The target was a DUF4440 domain-containing protein from Desulfovibrionaceae, possibly a single domain of a longer chain. Its binding site combined aromatic and aliphatic side chains from helices and strands with several arginines and exposed backbone. The binder was a nanobody, and both chains are numbered sequentially rather than by an antibody scheme. All structures and binding changes were computed from modelled interfaces, not measured.

Target sequence: MIDQDNAGKELRDKIEMYRESIIHADKPELAEQVWDTAPETSFIHPRGHERGWEAIRDNFYTKTMANTFSRRELRLTGEPIIHLYGDAAVAEFDWEFTATRRADNGERHTSGRESQIYVRRPGRGWRLVHVHYSGPAATA

Starting nanobody: EVQLQASGGGLVQAGGSLRLSCAASRSVLRFYSQGWYRQAPGKQRELVASITSRGSTKYPDSVKGRFAISRDNAENTVYLQMNSLKPEDTAVYYCNTARGFFEEFWGQGTQVTVSS

A model of the two together, with the target as the first chain:
Amino acid sequence: MIDQDNAGKELRDKIEMYRESIIHADKPELAEQVWDTAPETSFIHPRGHERGWEAIRDNFYTKTMANTFSRRELRLTGEPIIHLYGDAAVAEFDWEFTATRRADNGERHTSGRESQIYVRRPGRGWRLVHVHYSGPAATA
Amino acid sequence: EVQLQASGGGLVQAGGSLRLSCAASRSVLRFYSQGWYRQAPGKQRELVASITSRGSTKYPDSVKGRFAISRDNAENTVYLQMNSLKPEDTAVYYCNTARGFFEEFWGQGTQVTVSS
């Protein structure tokens, strides 16, 4: 029987590992510990749709995070909202991204909002199967 | 696609002030983060001010307390107020707007020259 407090703590730890995987995108093994490395795993963002773990690894972690930036920081701007649905979970949070571009040593300072879906795998715990992020909410 | 137009550069005496403007082609500034960058001859381009869509700002130590970024969503314009200008602030200044991890759009630069 899964304790609801234990599942919530484990999911918050996975969100922290997700954050660390971006900070340390030059070490792809960190991302492999948070994501489900399957062809069904996906990532939707404003510039495209990464279908499968290999696309996420290659286009997000390698091409964008590791190769574009020499330093990366991702900060959550509030507590994640987590909803459990048995062996699935939805996490929702906002973030700020600060990074140094390799091309000009300039600083990037942006924000976004994100939803994540986790699935509990026997023997491996919770794994990230989907991310969708967008820019900040429109204001009137 | 967002197009940006930076303006307001010119020649100014040391200790003076100048306000740069960056007008967006569309009413979208509140959806994106903006930044001002500068590049002096022979140097790498550097960030001098940024503002997120939620209003959080950042400045490097070299300009903190002297430069201020602001945004007027009704005028579709982001500003850089530069005070206490020094000769080392001489550069071409660029604005950009960025969202998330990899969206960015750049304006053409405007020259700022600070004479001693």

R99G, in CDR3, gave stronger predicted binding and became the working design. The arginine had rested against target Pro46 and Gly135, whereas glycine made a backbone hydrogen bond to target Arg108. Binder Phe102 and Glu103 also gained hydrogen bonds to target Tyr133, suggesting that removing the side chain let the loop settle more closely.

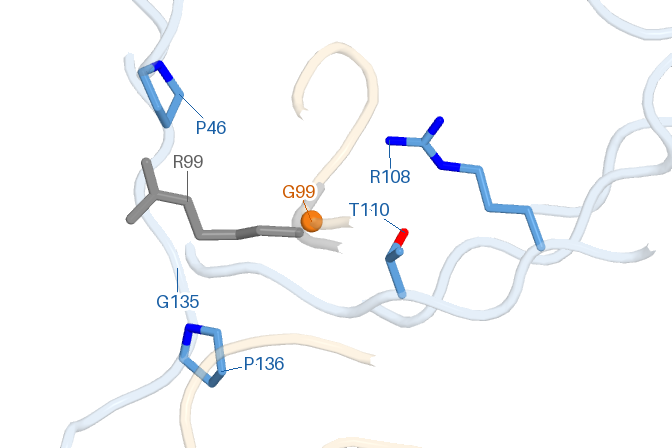
R99G near target Pro46, Arg108 and Gly135, with the old side chain gray, the new one orange and target residues blue. Throughout, dashed lines are the polar contacts of just the one model drawn; the text follows the consensus of the predictions, so the two can differ.

With S53G/E104D, predicted binding was far weaker, and no reliable pose emerged. Ser53 in CDR2 had only grazed the target, but Glu104 in CDR3 had formed salt bridges with target Arg101 and Arg108. The shorter aspartate may have fallen out of reach, although the mutations were not separated.

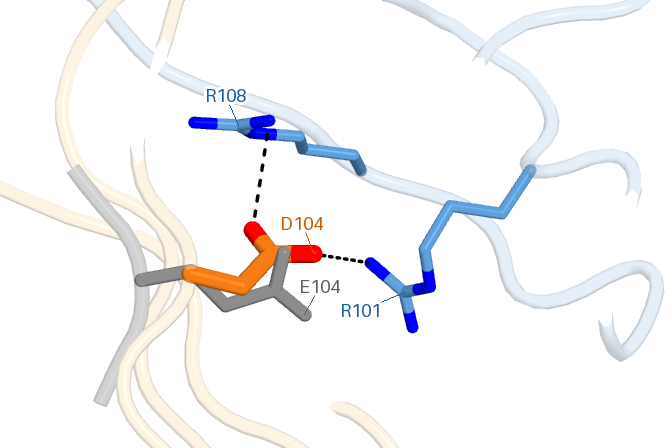
E104D beside target Arg101 and Arg108.

A98D/G100V had a large negative predicted effect, leaving the complex uncertain. In CDR3, Ala98 had lain against target Arg108, and Gly100 had hydrogen-bonded through its backbone to target Thr110. A branched valine could have obstructed that close approach, but the aspartate may also have contributed.

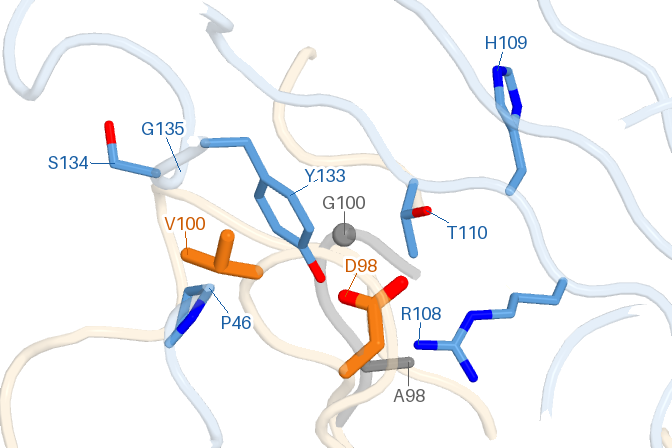
A98D/G100V laid onto the earlier design's pose, near target Arg108, Thr110 and Tyr133.

G100L alone made predicted binding far weaker. No dependable pose replaced the one holding Gly100 against target Thr110, which suggested too little room for leucine.

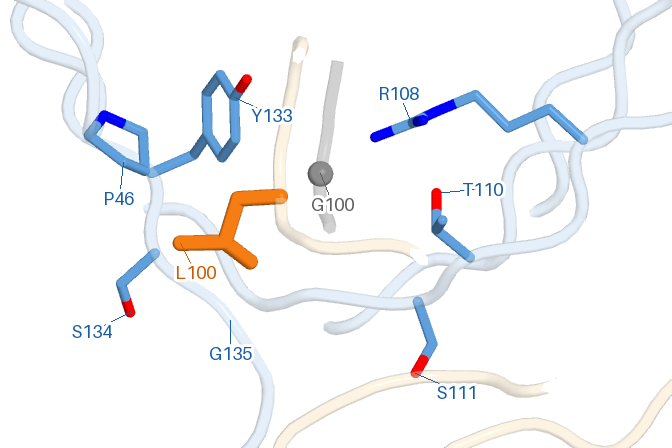
G100L among target Thr110, Tyr133 and Gly135.

The predicted effect of R54S/G99R was negative. Position 54 in CDR2 remained peripheral, near target Glu96. Restoring Arg99 gave contact with target Gly135 but removed this position's backbone bond to Arg108, along with the hydrogen bonds from binder Phe102 and Glu103 to target Tyr133. This largely reversed the gains of R99G, making the arginine the likelier cause.

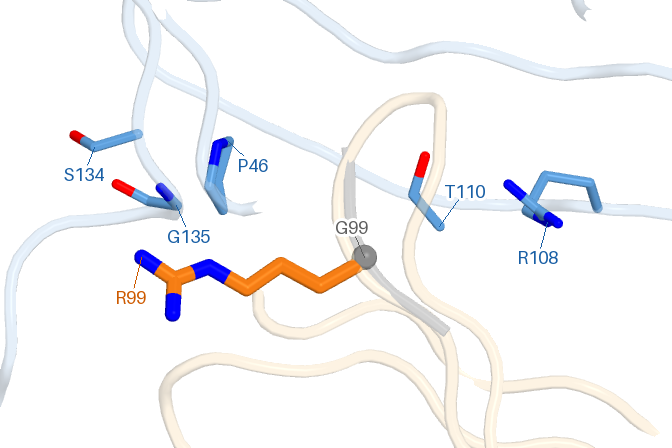
G99R near target Arg108 and Gly135.

For G100I, predicted binding was much weaker, with no trustworthy pose. Isoleucine branches right beside the main chain, and probably could not fit where glycine had bonded to target Thr110.

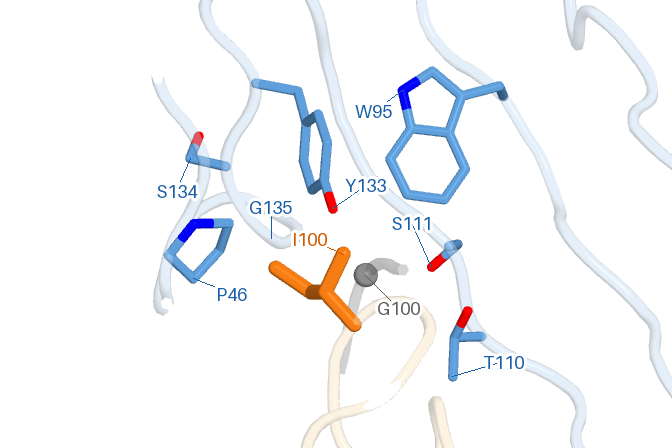
G100I near target Trp95, Thr110 and Tyr133.

R54Y left predicted binding essentially unchanged and was not retained. The arginine had brushed target Glu96, while tyrosine lay against target His109 and hydrogen-bonded to it. These new contacts brought no evident benefit.

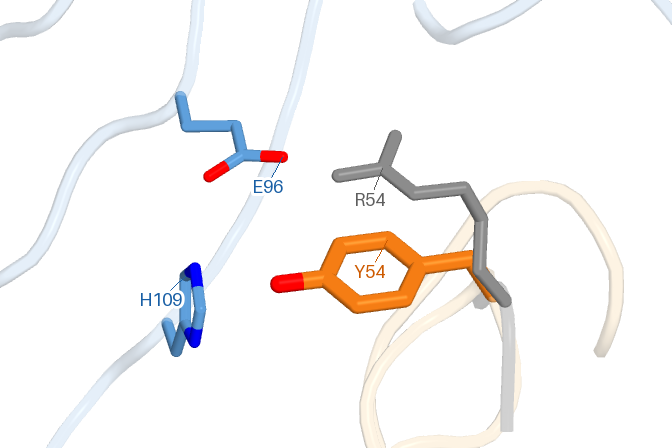
R54Y with target Glu96 and His109.

F31V/G99R weakened predicted binding. In CDR1, Phe31 had contacted target Ala138, but the smaller valine only skimmed Pro136. Arg99 returned to target Pro46 and Gly135, and the same hydrogen bonds to Arg108 and Tyr133 disappeared as before. The recurrence implicated arginine, without excluding a cost from valine.

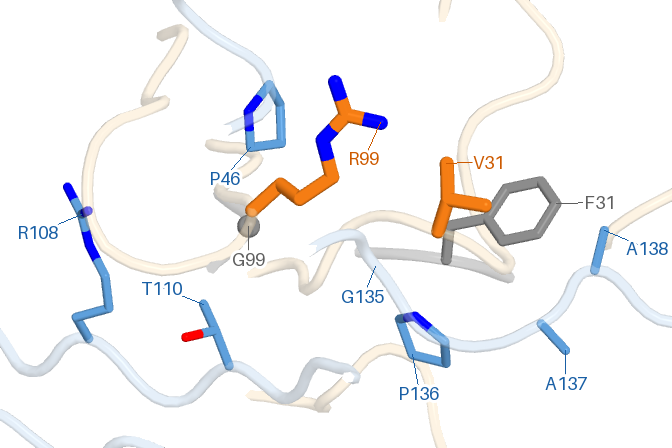
F31V/G99R near target Pro46, Arg108, Gly135 and Ala138.

A98E/F105W had a positive predicted effect, and both mutations entered the working design. Glu98 kept alanine's contact with target Arg108 and added a salt bridge to Arg101, while binder Glu104 lost its own bridge to that residue. At the end of CDR3, Trp105 lay against target Arg47 as phenylalanine had, and binder Phe102 gained a backbone bond to Arg47. An acid suits a pair of arginines, and a broad indole suits stacking with one, so either mutation could have helped.

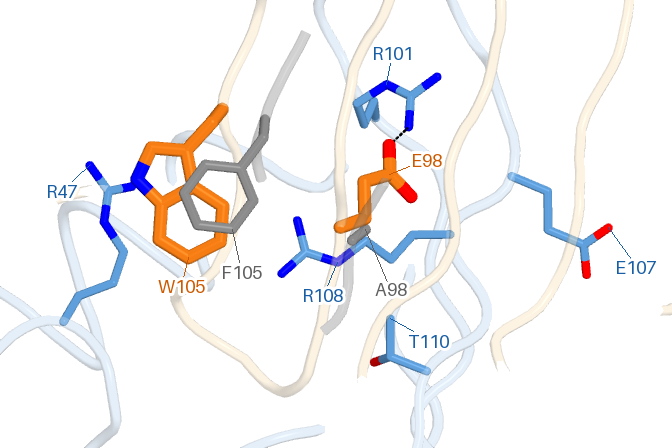
A98E/F105W with target Arg47, Arg101 and Arg108.

The predicted effect of S53Y/F101Y was about neutral, and the working design stood. Tyr53 made fuller contact with target Pro136 than serine had. Phe101 in CDR3 had occupied a pocket of target Phe60, Met65, Leu74, Trp95, Phe97 and Tyr133. Tyrosine kept those contacts, reached Ile22 and Phe43, and hydrogen-bonded to Trp95 and Glu114. The added contacts did not explain the lack of change.

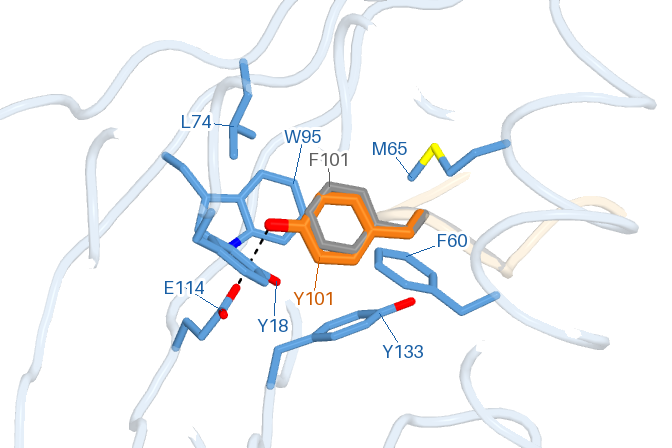
F101Y among target Phe60, Trp95, Glu114 and Tyr133.

Predicted binding was far weaker for F31M/G100A, although a pose persisted. Met31 preserved the contact with target Ala138. Ala100 pressed against target Trp95 and Tyr133 and kept glycine's backbone bond to Thr110, but lost the one it had by then formed to Arg108. Binder Phe101 also lost its backbone bond to target Tyr133. Even a methyl group appeared to disturb the loop, though alanine was not tested alone.

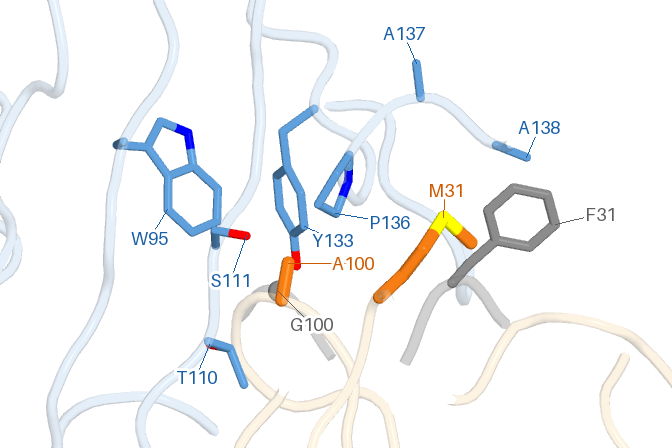
F31M/G100A near target Trp95, Thr110, Tyr133 and Ala138.

S33H/F101Y strengthened predicted binding and was carried forward. Ser33 in CDR1 had scarcely reached target His109, whereas the longer histidine hydrogen-bonded to that residue's backbone and contacted Thr110. Tyr101 again filled the pocket, adding contact with target Phe43 and a hydrogen bond to Glu114. Since tyrosine had brought no net gain alongside S53Y, histidine was a plausible contributor, but neither mutation was isolated.

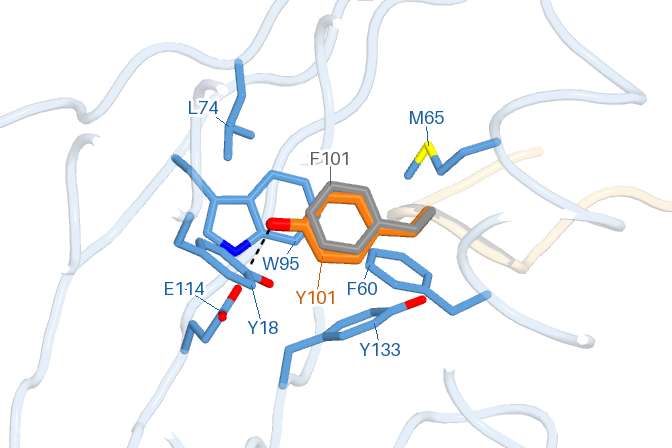
F101Y with target Phe60, Met65, Trp95 and Glu114.

Y32R/Y101H had a strongly negative predicted effect and could not be reliably placed on the target. Tyr32 in CDR1 had lightly touched target Pro46, while Tyr101 had filled the pocket. A smaller, more polar histidine probably suited that hydrophobic lining poorly, although Arg32 may have shared responsibility.

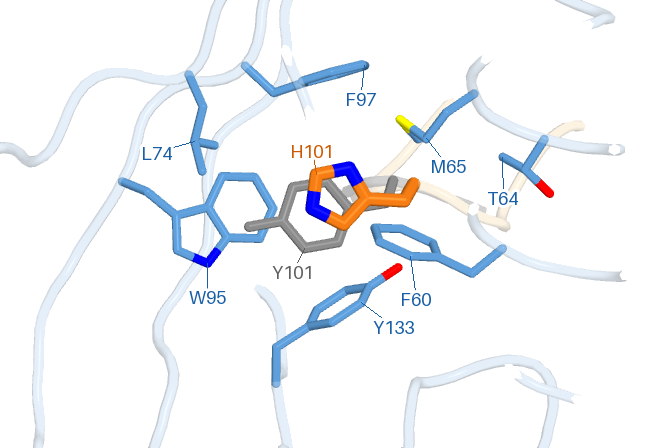
Y101H among target Phe60, Leu74, Trp95 and Phe97.

G99E made predicted binding much weaker. Glutamate retained the backbone bond to target Arg108, contacted Pro46 and Gly135, and hydrogen-bonded to the Gly135 backbone. In the framework, however, binder Glu1 lost its salt bridge to target Arg47, and binder Arg45 its contact with target Asp104. With both glutamate and arginine faring worse than glycine, bulk seemed a likelier problem than the sign of the charge.

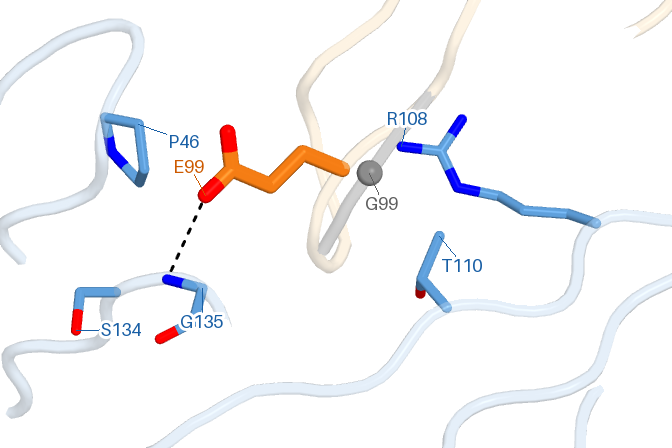
G99E near target Pro46, Arg108 and Gly135.

With R54K/G100S, the predicted effect was large and negative, and no credible pose remained. Arg54 had been marginal, near target Ala137 and Thr139, whereas Gly100 had bonded to both Arg108 and Thr110. Serine was the more probable cause, given the other substitutions at position 100.

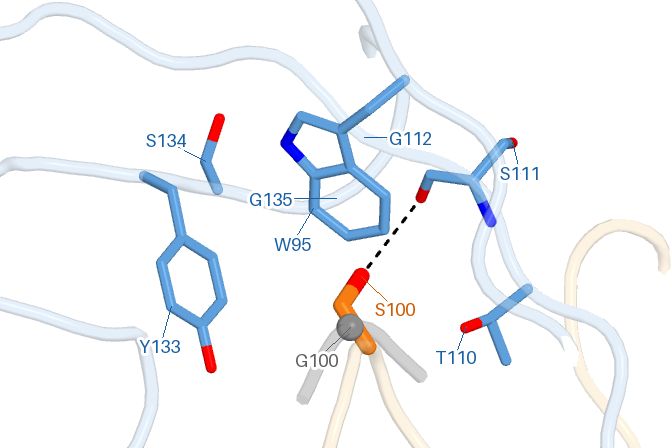
G100S near target Trp95, Thr110 and Tyr133.

G100A/Y101V also gave far weaker predicted binding and an unresolved pose. Alanine added bulk where glycine had bonded to target Arg108 and Thr110, while valine removed the pocket-filling ring and the hydroxyl bonded to target Glu114. Crowding at one position and an underfilled pocket at the next could both have contributed.

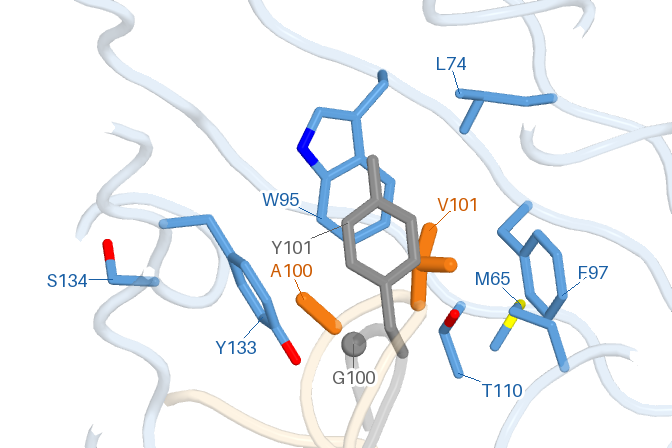
G100A/Y101V near target Trp95, Phe97, Thr110 and Tyr133.

The best design overall carried S33H/A98E/R99G/F101Y/F105W. Its interface was modelled with confidence, and its predicted binding was far stronger than that of the starting nanobody.

Final nanobody: EVQLQASGGGLVQAGGSLRLSCAASRSVLRFYHQGWYRQAPGKQRELVASITSRGSTKYPDSVKGRFAISRDNAENTVYLQMNSLKPEDTAVYYCNTEGGYFEEWWGQGTQVTVSS

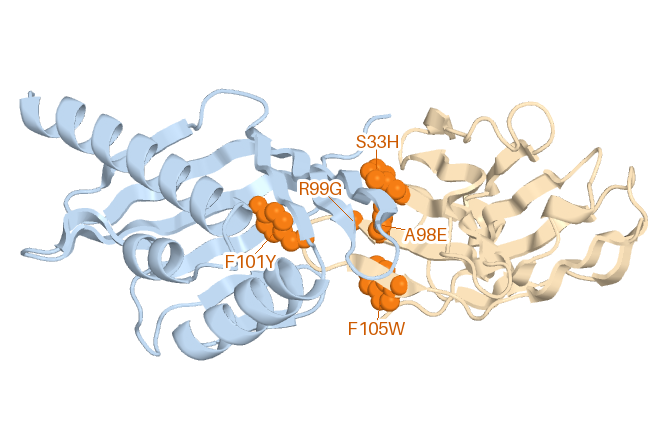
The final complex, with the target pale blue, the binder pale orange and side chains differing from the start as orange spheres.

The predictions favored an interface carried mainly by CDR3. Glycines at binder positions 99 and 100 allowed backbone bonding to target Arg108 and Thr110. A large aromatic residue at 101, phenylalanine or tyrosine, filled the hydrophobic pocket, with Phe102 against target His45, Arg47 and Thr64 and Glu103 bonded to target Tyr133. Glutamates at 98 and 104 paired with target Arg101 and Arg108, respectively. Trp105 against target Arg47 and His33 against target His109 and Thr110 completed the favored arrangement, though their individual contributions remained unknown, and position 54 appeared to matter little. The predictions argued most clearly against adding side chains at 99 or 100 and, more tentatively, against a smaller residue at 101 or a shorter acid at 104.